Client: The target is S-adenosylmethionine decarboxylase proenzyme from an Armatimonadota bacterium.

Target sequence: MPTQSTTPINGKGVGRQLIMECWECNDKIYSREAIEEALREAVRRANATLLATYVHEFEPYGVSAVAVNAESHIFIHTWPEMGYIAFDAFTCGDHAIPEEAARVIKEVFQPRRVKTYELLRGHWP

Starting minibinder: DELIRRLEELVERPNPNFDEIWDFAQKVAYEYVEKAKESERNGEKLLLLFLIMHAASLGDKEGALKYVRMAN

Folding the sequences together gives this model.
Amino acid sequence: MPTQSTTPINGKGVGRQLIMECWECNDKIYSREAIEEALREAVRRANATLLATYVHEFEPYGVSAVAVNAESHIFIHTWPEMGYIAFDAFTCGDHAIPEEAARVIKEVFQPRRVKTYELLRGHWP
Amino acid sequence: DELIRRLEELVERPNPNFDEIWDFAQKVAYEYVEKAKESERNGEKLLLLFLIMHAASLGDKEGALKYVRMAN
Repeated sequence: MPTQSTTPINGKGVGRQLIMECWECNDKIYSREAIEEALREAVRRANATLLATYVHEFEPYGVSAVAVNAESHIFIHTWPEMGYIAFDAFTCGDHAIPEEAARVIKEVFQPRRVKTYELLRGHWP
Repeated sequence: DELIRRLEELVERPNPNFDEIWDFAQKVAYEYVEKAKESERNGEKLLLLFLIMHAASLGDKEGALKYVRMAN
């Protein structure tokens, strides 16, 4: 059973978190450039306002990339040796479409197996 | 950093509250948005905080603990 939190979160409203795990991705998963390009397109397709992007390569493999604004983020992390990508988008408000960001990841990396979760975050009176 | 140490304490509990971890990690991550511009290490910490949030969303204590220790 999930544990409920009574602690307020950042932001003013109910947020949506869309989590997607992707297995058996194509070999673009090894390319930092492909990951950066996919993140830019994901932000555009999700209709998200971008504050900043960050990319970091972790040893021995793996690239993390995030696009952040004051109330939302789109995050990708790769494990190329496993053919695996973690996608995690949190959005507030009515205009963002995190499902479109997830679609970009599927279009670029073409995973053969996908698992998706949606979470509702925070309550604001 | 004191904030990341406090986050580690939340993760280390025998029965951690993953919603609390996610909420706190998000707050810490926003503190690191500008800090990430200042050094590569702070950029790494920012990305590790998002990995912690992701692990917390899946109830993955081992993953969250690994990432928070890498951030400290």

Consultant: Every structure and effect on binding described here is computed rather than measured.

Client: The first trial combines W22F, A36L, E44Q and H54V in the binder. What do they replace?

Consultant: W22 packs on target Q17, F90 and R121, A36 on target Y54, and E44 on target H56 and F58. H54 touches target A86 and hydrogen-bonds to D88. The set is predicted to be strongly deleterious, and no reliable binding pose emerges. Valine cannot keep that hydrogen bond, but any of the mutations could be responsible.

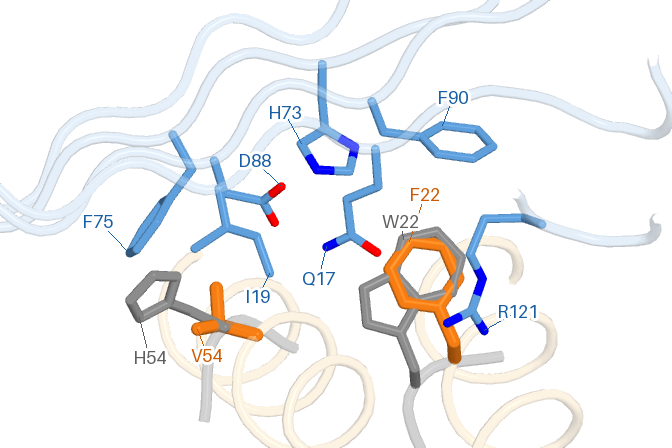
W22F and H54V near target Q17, D88, F90 and R121, with old side chains gray, new ones orange and target residues blue. Throughout, dashed lines are the polar contacts of just the one model drawn; the description keeps to bonds found in a majority of the models.

Client: What about E20K alone?

Consultant: E20, in the binder's second helix, has no stable contact with the target. The charge reversal is predicted to be neutral. Lysine makes no steady contact either, which probably explains it. The starting design stays.

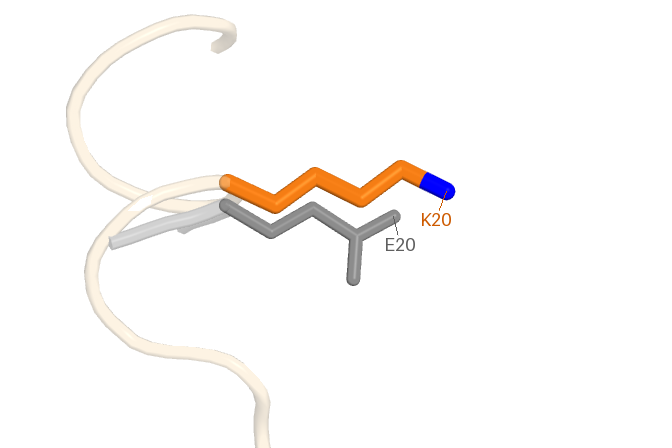
E20K, with no target residue close enough to draw.

Client: And W22E, Y30N, E40L and L47Y together?

Consultant: Besides W22, this replaces Y30, which lies against target V68 and A70 and hydrogen-bonds to the S72 backbone. E40 grazes target H56, while L47 nestles among target Y54, H56, F58, S64, A65, V66 and F75. The combination is predicted to be severely damaging, leaving no dependable pose. Removing two aromatic rings while enlarging a closely surrounded leucine plausibly disrupts too much packing.

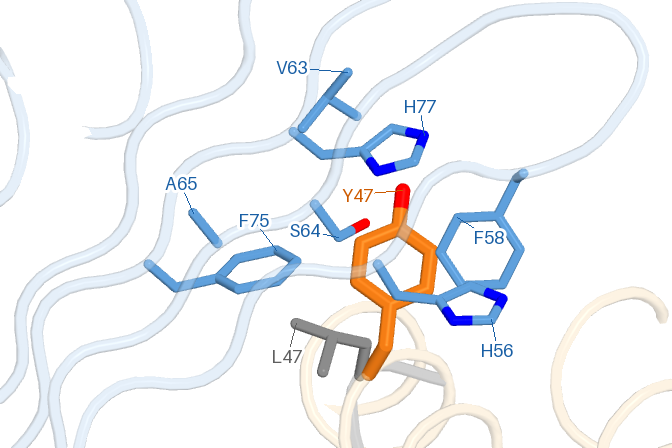
L47Y laid onto the earlier design's pose, near target H56, F58, S64 and F75.

Client: What does L51A do?

Consultant: L51, in the binder's third helix, rests on target F58, F75 and H77. Shortening it is predicted to be deleterious. Alanine only brushes F75, and binder L47 loses that ring, although binder H54 picks it up. This aromatic patch seems to need a nonpolar side chain with more reach.

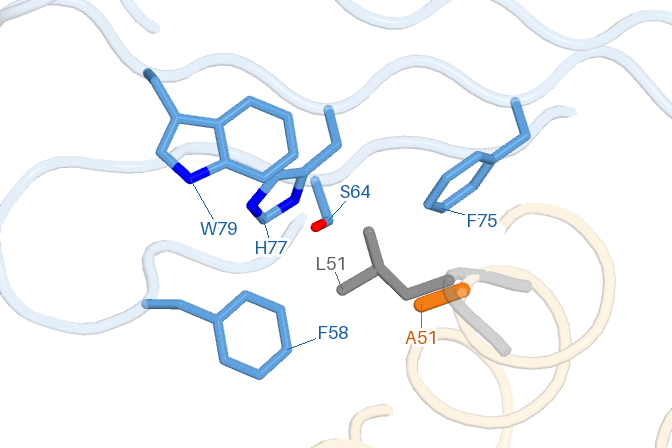
L51A beside target F58, F75 and H77.

Client: Suppose L51Q comes with E34F, E44Y and L58A?

Consultant: L51 and E44 have the contacts just described, E34 has no steady partner, and L58 touches target Y117. This trial is predicted to be damaging. Q51 retains target F75 and hydrogen-bonds to S64, but leaves F58 and H77. Y44 keeps only target H56, while F34 and A58 hold nothing steadily. The new bond apparently cannot repay the lost packing.

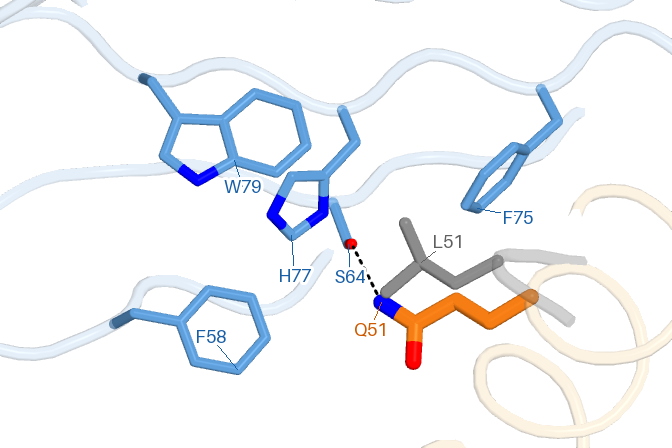
L51Q near target F58, S64, F75 and H77.

Client: How does F50Q fare?

Consultant: The binder's F50 covers target V66, V68, H73 and F75. Glutamine there is predicted to be deleterious. It reaches all but V68, and binder Y30 loses its backbone hydrogen bond. A polar amide is probably a poorer match than a phenyl ring for this largely nonpolar surface.

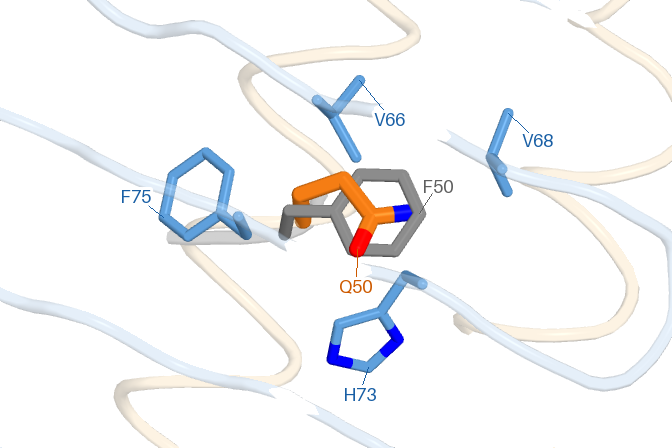
F50Q against target V66, V68, H73 and F75.

Client: And G43K?

Consultant: G43, in the binder's third helix, makes no steady target contact. The mutation is predicted to be beneficial. Lysine lies along target Y54, V55 and H56 and hydrogen-bonds to the V55 backbone. Those gains seem to outweigh the nearby positive charge of target R32 and the loss of binder L47's contact with Y54. Lysine also generally suits helices better than glycine. This becomes the best design so far.

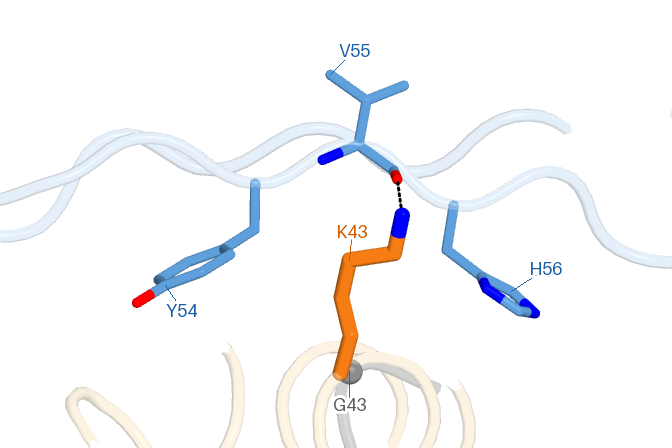
G43K alongside target Y54, V55 and H56.

Client: With K43 in place, what about W22M, Q26M, V33F and K37H?

Consultant: W22 still sits on target Q17, F90 and R121, and Q26 skims F90. V33 makes a backbone hydrogen bond to target Y54, which K37 also touches. Together the mutations are predicted to be highly damaging, with no credible pose. Losing tryptophan's broad ring or crowding position 33 might be the cause.

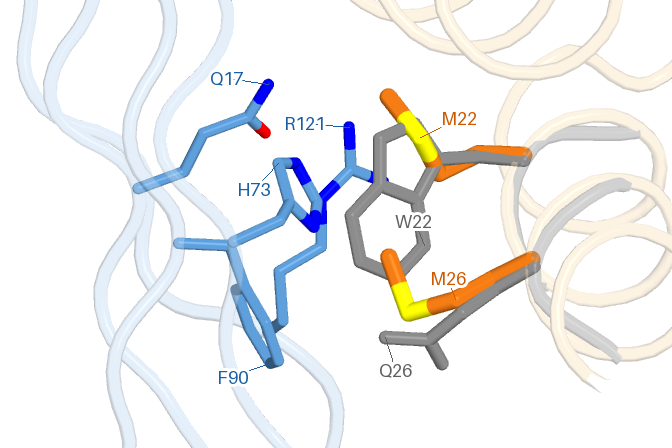
W22M and Q26M laid onto the earlier design's pose, near target Q17, H73, F90 and R121.

Client: Next come R13Q, Y30R, L51P and S57A.

Consultant: R13 is in a loop without a steady partner. Y30 now packs on target A70 and hydrogen-bonds to its backbone, L51 occupies its aromatic patch, and S57 hydrogen-bonds to target Q17 and R121. The effect is predicted to be strongly deleterious. R30 and A57 barely reach the target and lose those bonds, while P51 keeps only target F75. Proline may also distort the helix.

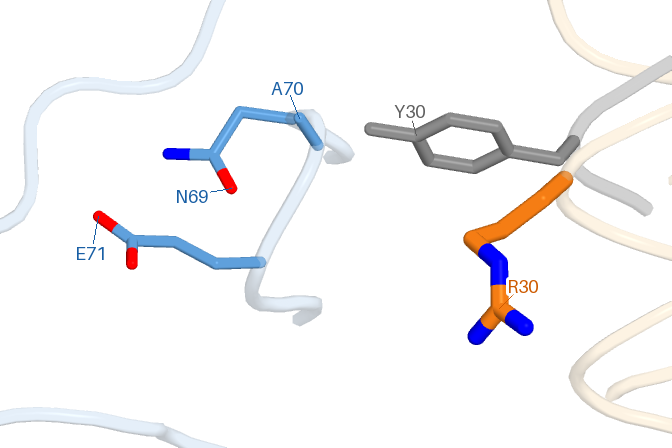
Y30R near target N69, A70 and E71.

Client: What happens with V33T alone?

Consultant: V33 hydrogen-bonds to target Y54 through its backbone. The swap is predicted to be tolerated, with little change either way. Threonine has a similar branched shape and keeps the bond, which presumably needs no particular side chain. Binder Y30 and L47 gain contacts to no clear benefit, so valine stays.

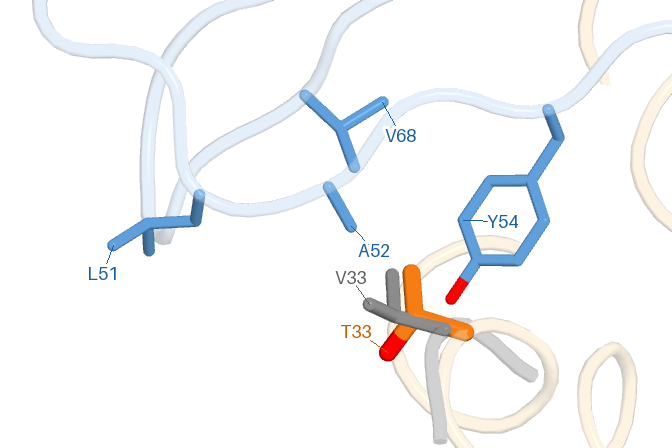
V33T near target A52, Y54 and V68.

Client: How about Y30F, E40M, L46Y and F50M?

Consultant: Y30 holds target A70, E40 grazes target H56, L46 leans on target Y54, and F50 covers the patch around target V66 and F75. This group is predicted to be very damaging, and no trustworthy pose results. Deleting tyrosine's hydroxyl while reshaping two packing residues may be too much, though their effects cannot be separated.

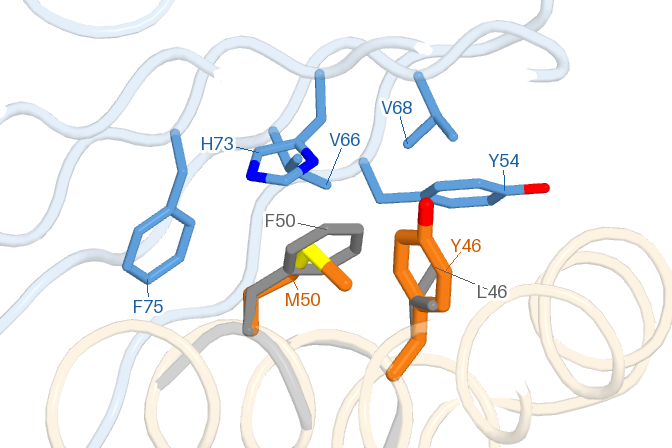
F50M and L46Y laid onto the earlier design's pose, near target Y54, V66, V68 and F75.

Client: And Y30F with E44P, L47F and L51V?

Consultant: Y30 again starts on target A70. E44, L47 and L51 all meet target F58, with L47 and L51 also sharing F75. These mutations are predicted to be strongly deleterious. F30 has no stable contact, P44 barely meets target H56, F47 loses target F75, and V51 loses target F58. Binder K43 also gives up its hydrogen bond, perhaps because proline disturbs the helix beside it.

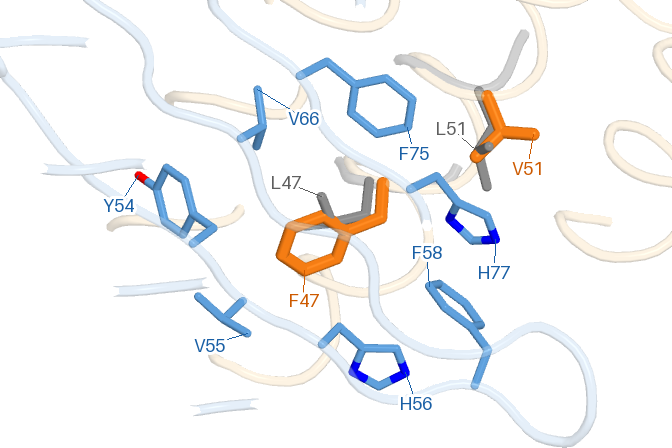
L47F and L51V among target Y54, H56, F58, V66, F75 and H77.

Client: What of W22Y, Q26Y, M53V and H54V?

Consultant: W22 packs on target Q17, F90 and R121, Q26 and M53 lightly touch target F90 and H73 respectively, and H54 hydrogen-bonds to target D88. The set is predicted to be severely damaging. Y26 gains a hydrogen bond to target H73, but Y22 loses F90, and V54 sits against D88 without bonding. Covering a carboxylate with a nonpolar group could be costly.

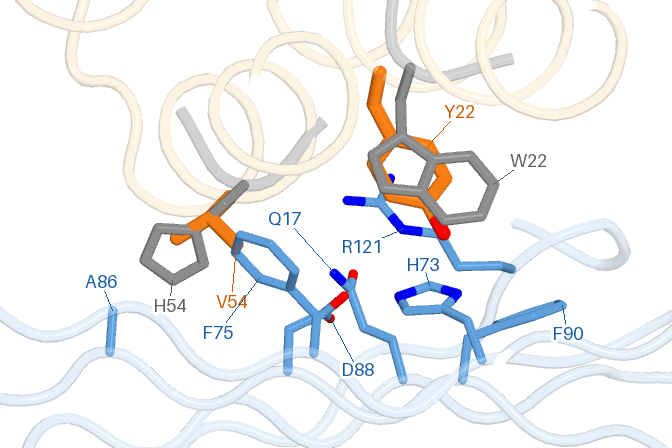
W22Y and H54V near target Q17, F75, D88, F90 and R121.

Client: Then Q26R, L47M, H54T and A55F?

Consultant: Q26 skims target F90, L47 sits among target H56, F58, V66 and their neighbors, H54 bonds to target D88, and A55 has no steady partner. The combination is predicted to be advantageous. R26 packs on target F90 and hydrogen-bonds to the E71 backbone. M47 trades target A65 and F75 for Y54 and V55, and T54 preserves a hydrogen bond to target D88. F55 packs on target W79, to which binder Y67 now hydrogen-bonds. Extending the interface while keeping D88 paired probably helps, but no single mutation can take the credit. All four carry forward into the best design so far.

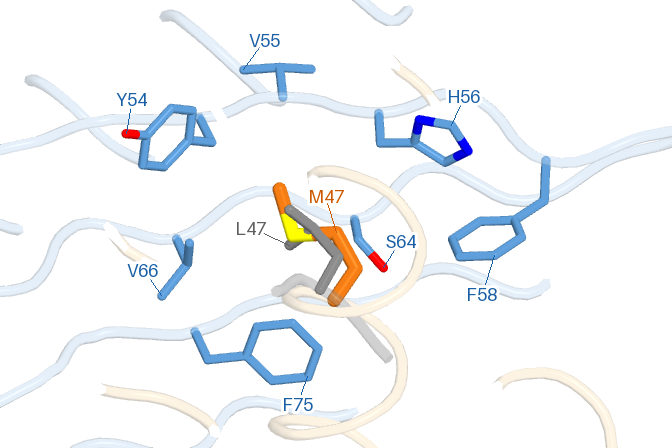
L47M among target Y54, V55, H56, F58, S64, V66 and F75.

Client: From there, what do D19W, K27A, V33A and F50Y do?

Consultant: D19 forms a salt bridge with target R121, and K27 has no steady contact. V33 bonds to target Y54 and now touches V68, while F50 covers its usual patch. The trial is predicted to be highly deleterious. W19 packs on R121 without the charge pairing, A33 loses V68, and binder R26 loses its hydrogen bond. Y50 keeps phenylalanine's partners, so the harm may lie elsewhere, although burying its hydroxyl could contribute.

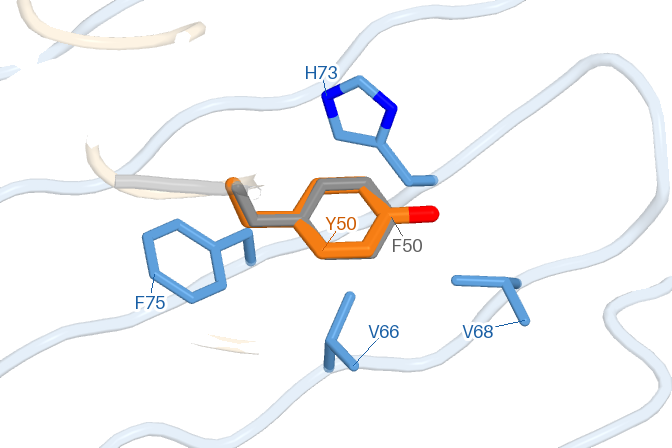
F50Y against target V66, V68, H73 and F75.

Client: And L46I?

Consultant: The binder's L46 leans on target Y54. Its isomer is predicted to be damaging. Isoleucine makes no steady contact, binder K43 stops packing on target V55, and binder R26 loses its hydrogen bond. Branching nearer the backbone probably leaves it unable to meet the ring as leucine does.

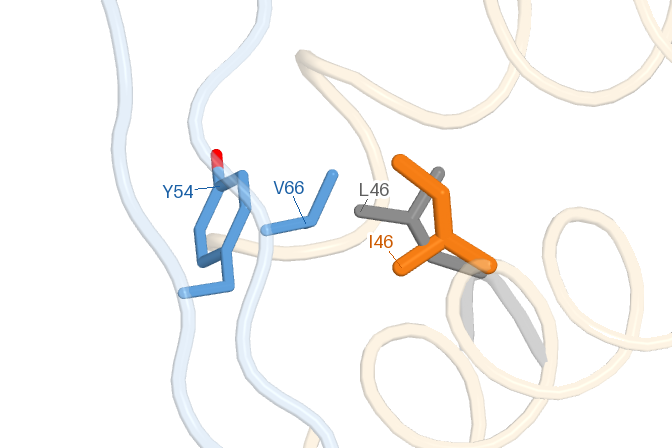
L46I near target Y54 and V66.

Client: What about S57D?

Consultant: S57 hydrogen-bonds to target Q17 and R121. Aspartate is predicted to be deleterious here. It keeps the Q17 bond, forms a salt bridge with R121 and touches target I19 and L119, but also brings negative charge close to target D88. Repulsion, together with partial burial of that charge, may outweigh the salt bridge.

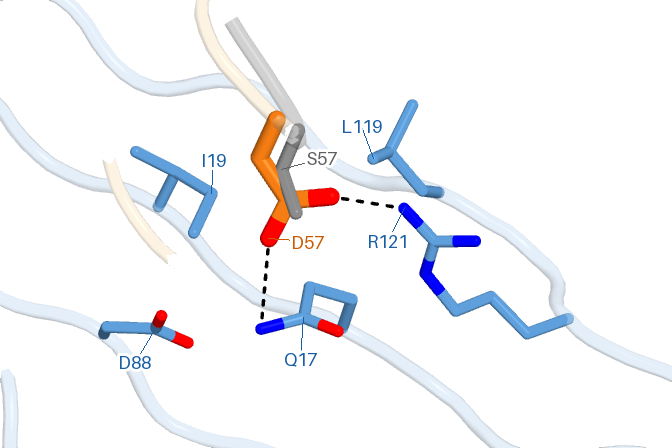
S57D among target Q17, I19, D88, L119 and R121.

Client: And D19M?

Consultant: The binder's D19 pairs with target R121. Replacing it is predicted to be damaging. Methionine barely reaches the arginine and cannot complement its charge, so the lost salt bridge is the likely cause.

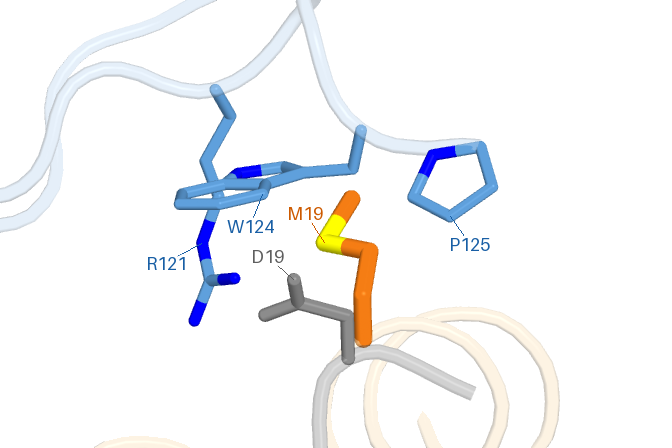
D19M near target R121, W124 and P125.

Client: Which design is best overall?

Consultant: It is the one carrying Q26R, G43K, L47M, H54T and A55F, predicted to bind far better than the start, with a confidently modelled interface.

Final sequence: DELIRRLEELVERPNPNFDEIWDFARKVAYEYVEKAKESERNKEKLMLLFLIMTFASLGDKEGALKYVRMAN

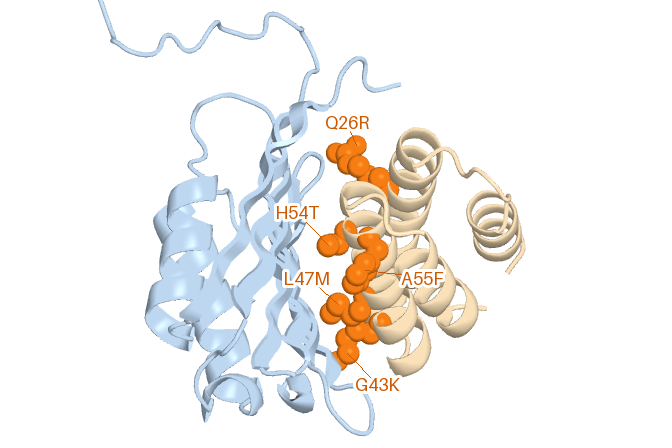
The whole final complex, with the target pale blue, the binder pale orange and side chains that differ from the start as orange spheres.

Client: So what does this target want from a binder?

Consultant: The predictions favor nonpolar packing across its strands, from Y54 to F58 and V66 to H77. On the binder, that means leucine at 46 and 51, phenylalanine at 50, and methionine or leucine at 47. Lysine at 43 adds packing and a backbone hydrogen bond. Around this core, they favor aspartate at 19 and neutral serine at 57 for target R121, and a hydrogen-bonding residue at 54 for target D88.

Binder R26, M47, T54 and F55 are supported only as a group. W22 and Y30 look worth keeping, though they are only ever replaced alongside other residues. Position 20 tolerates lysine, and 33 threonine.

The predictions argue against shrinking the core residues or making them polar, isoleucine at 46, removing the charge at 19, and adding an acid beside target D88. More tentatively, they disfavor aromatic rings at 47, valine at 54 and proline in the third helix.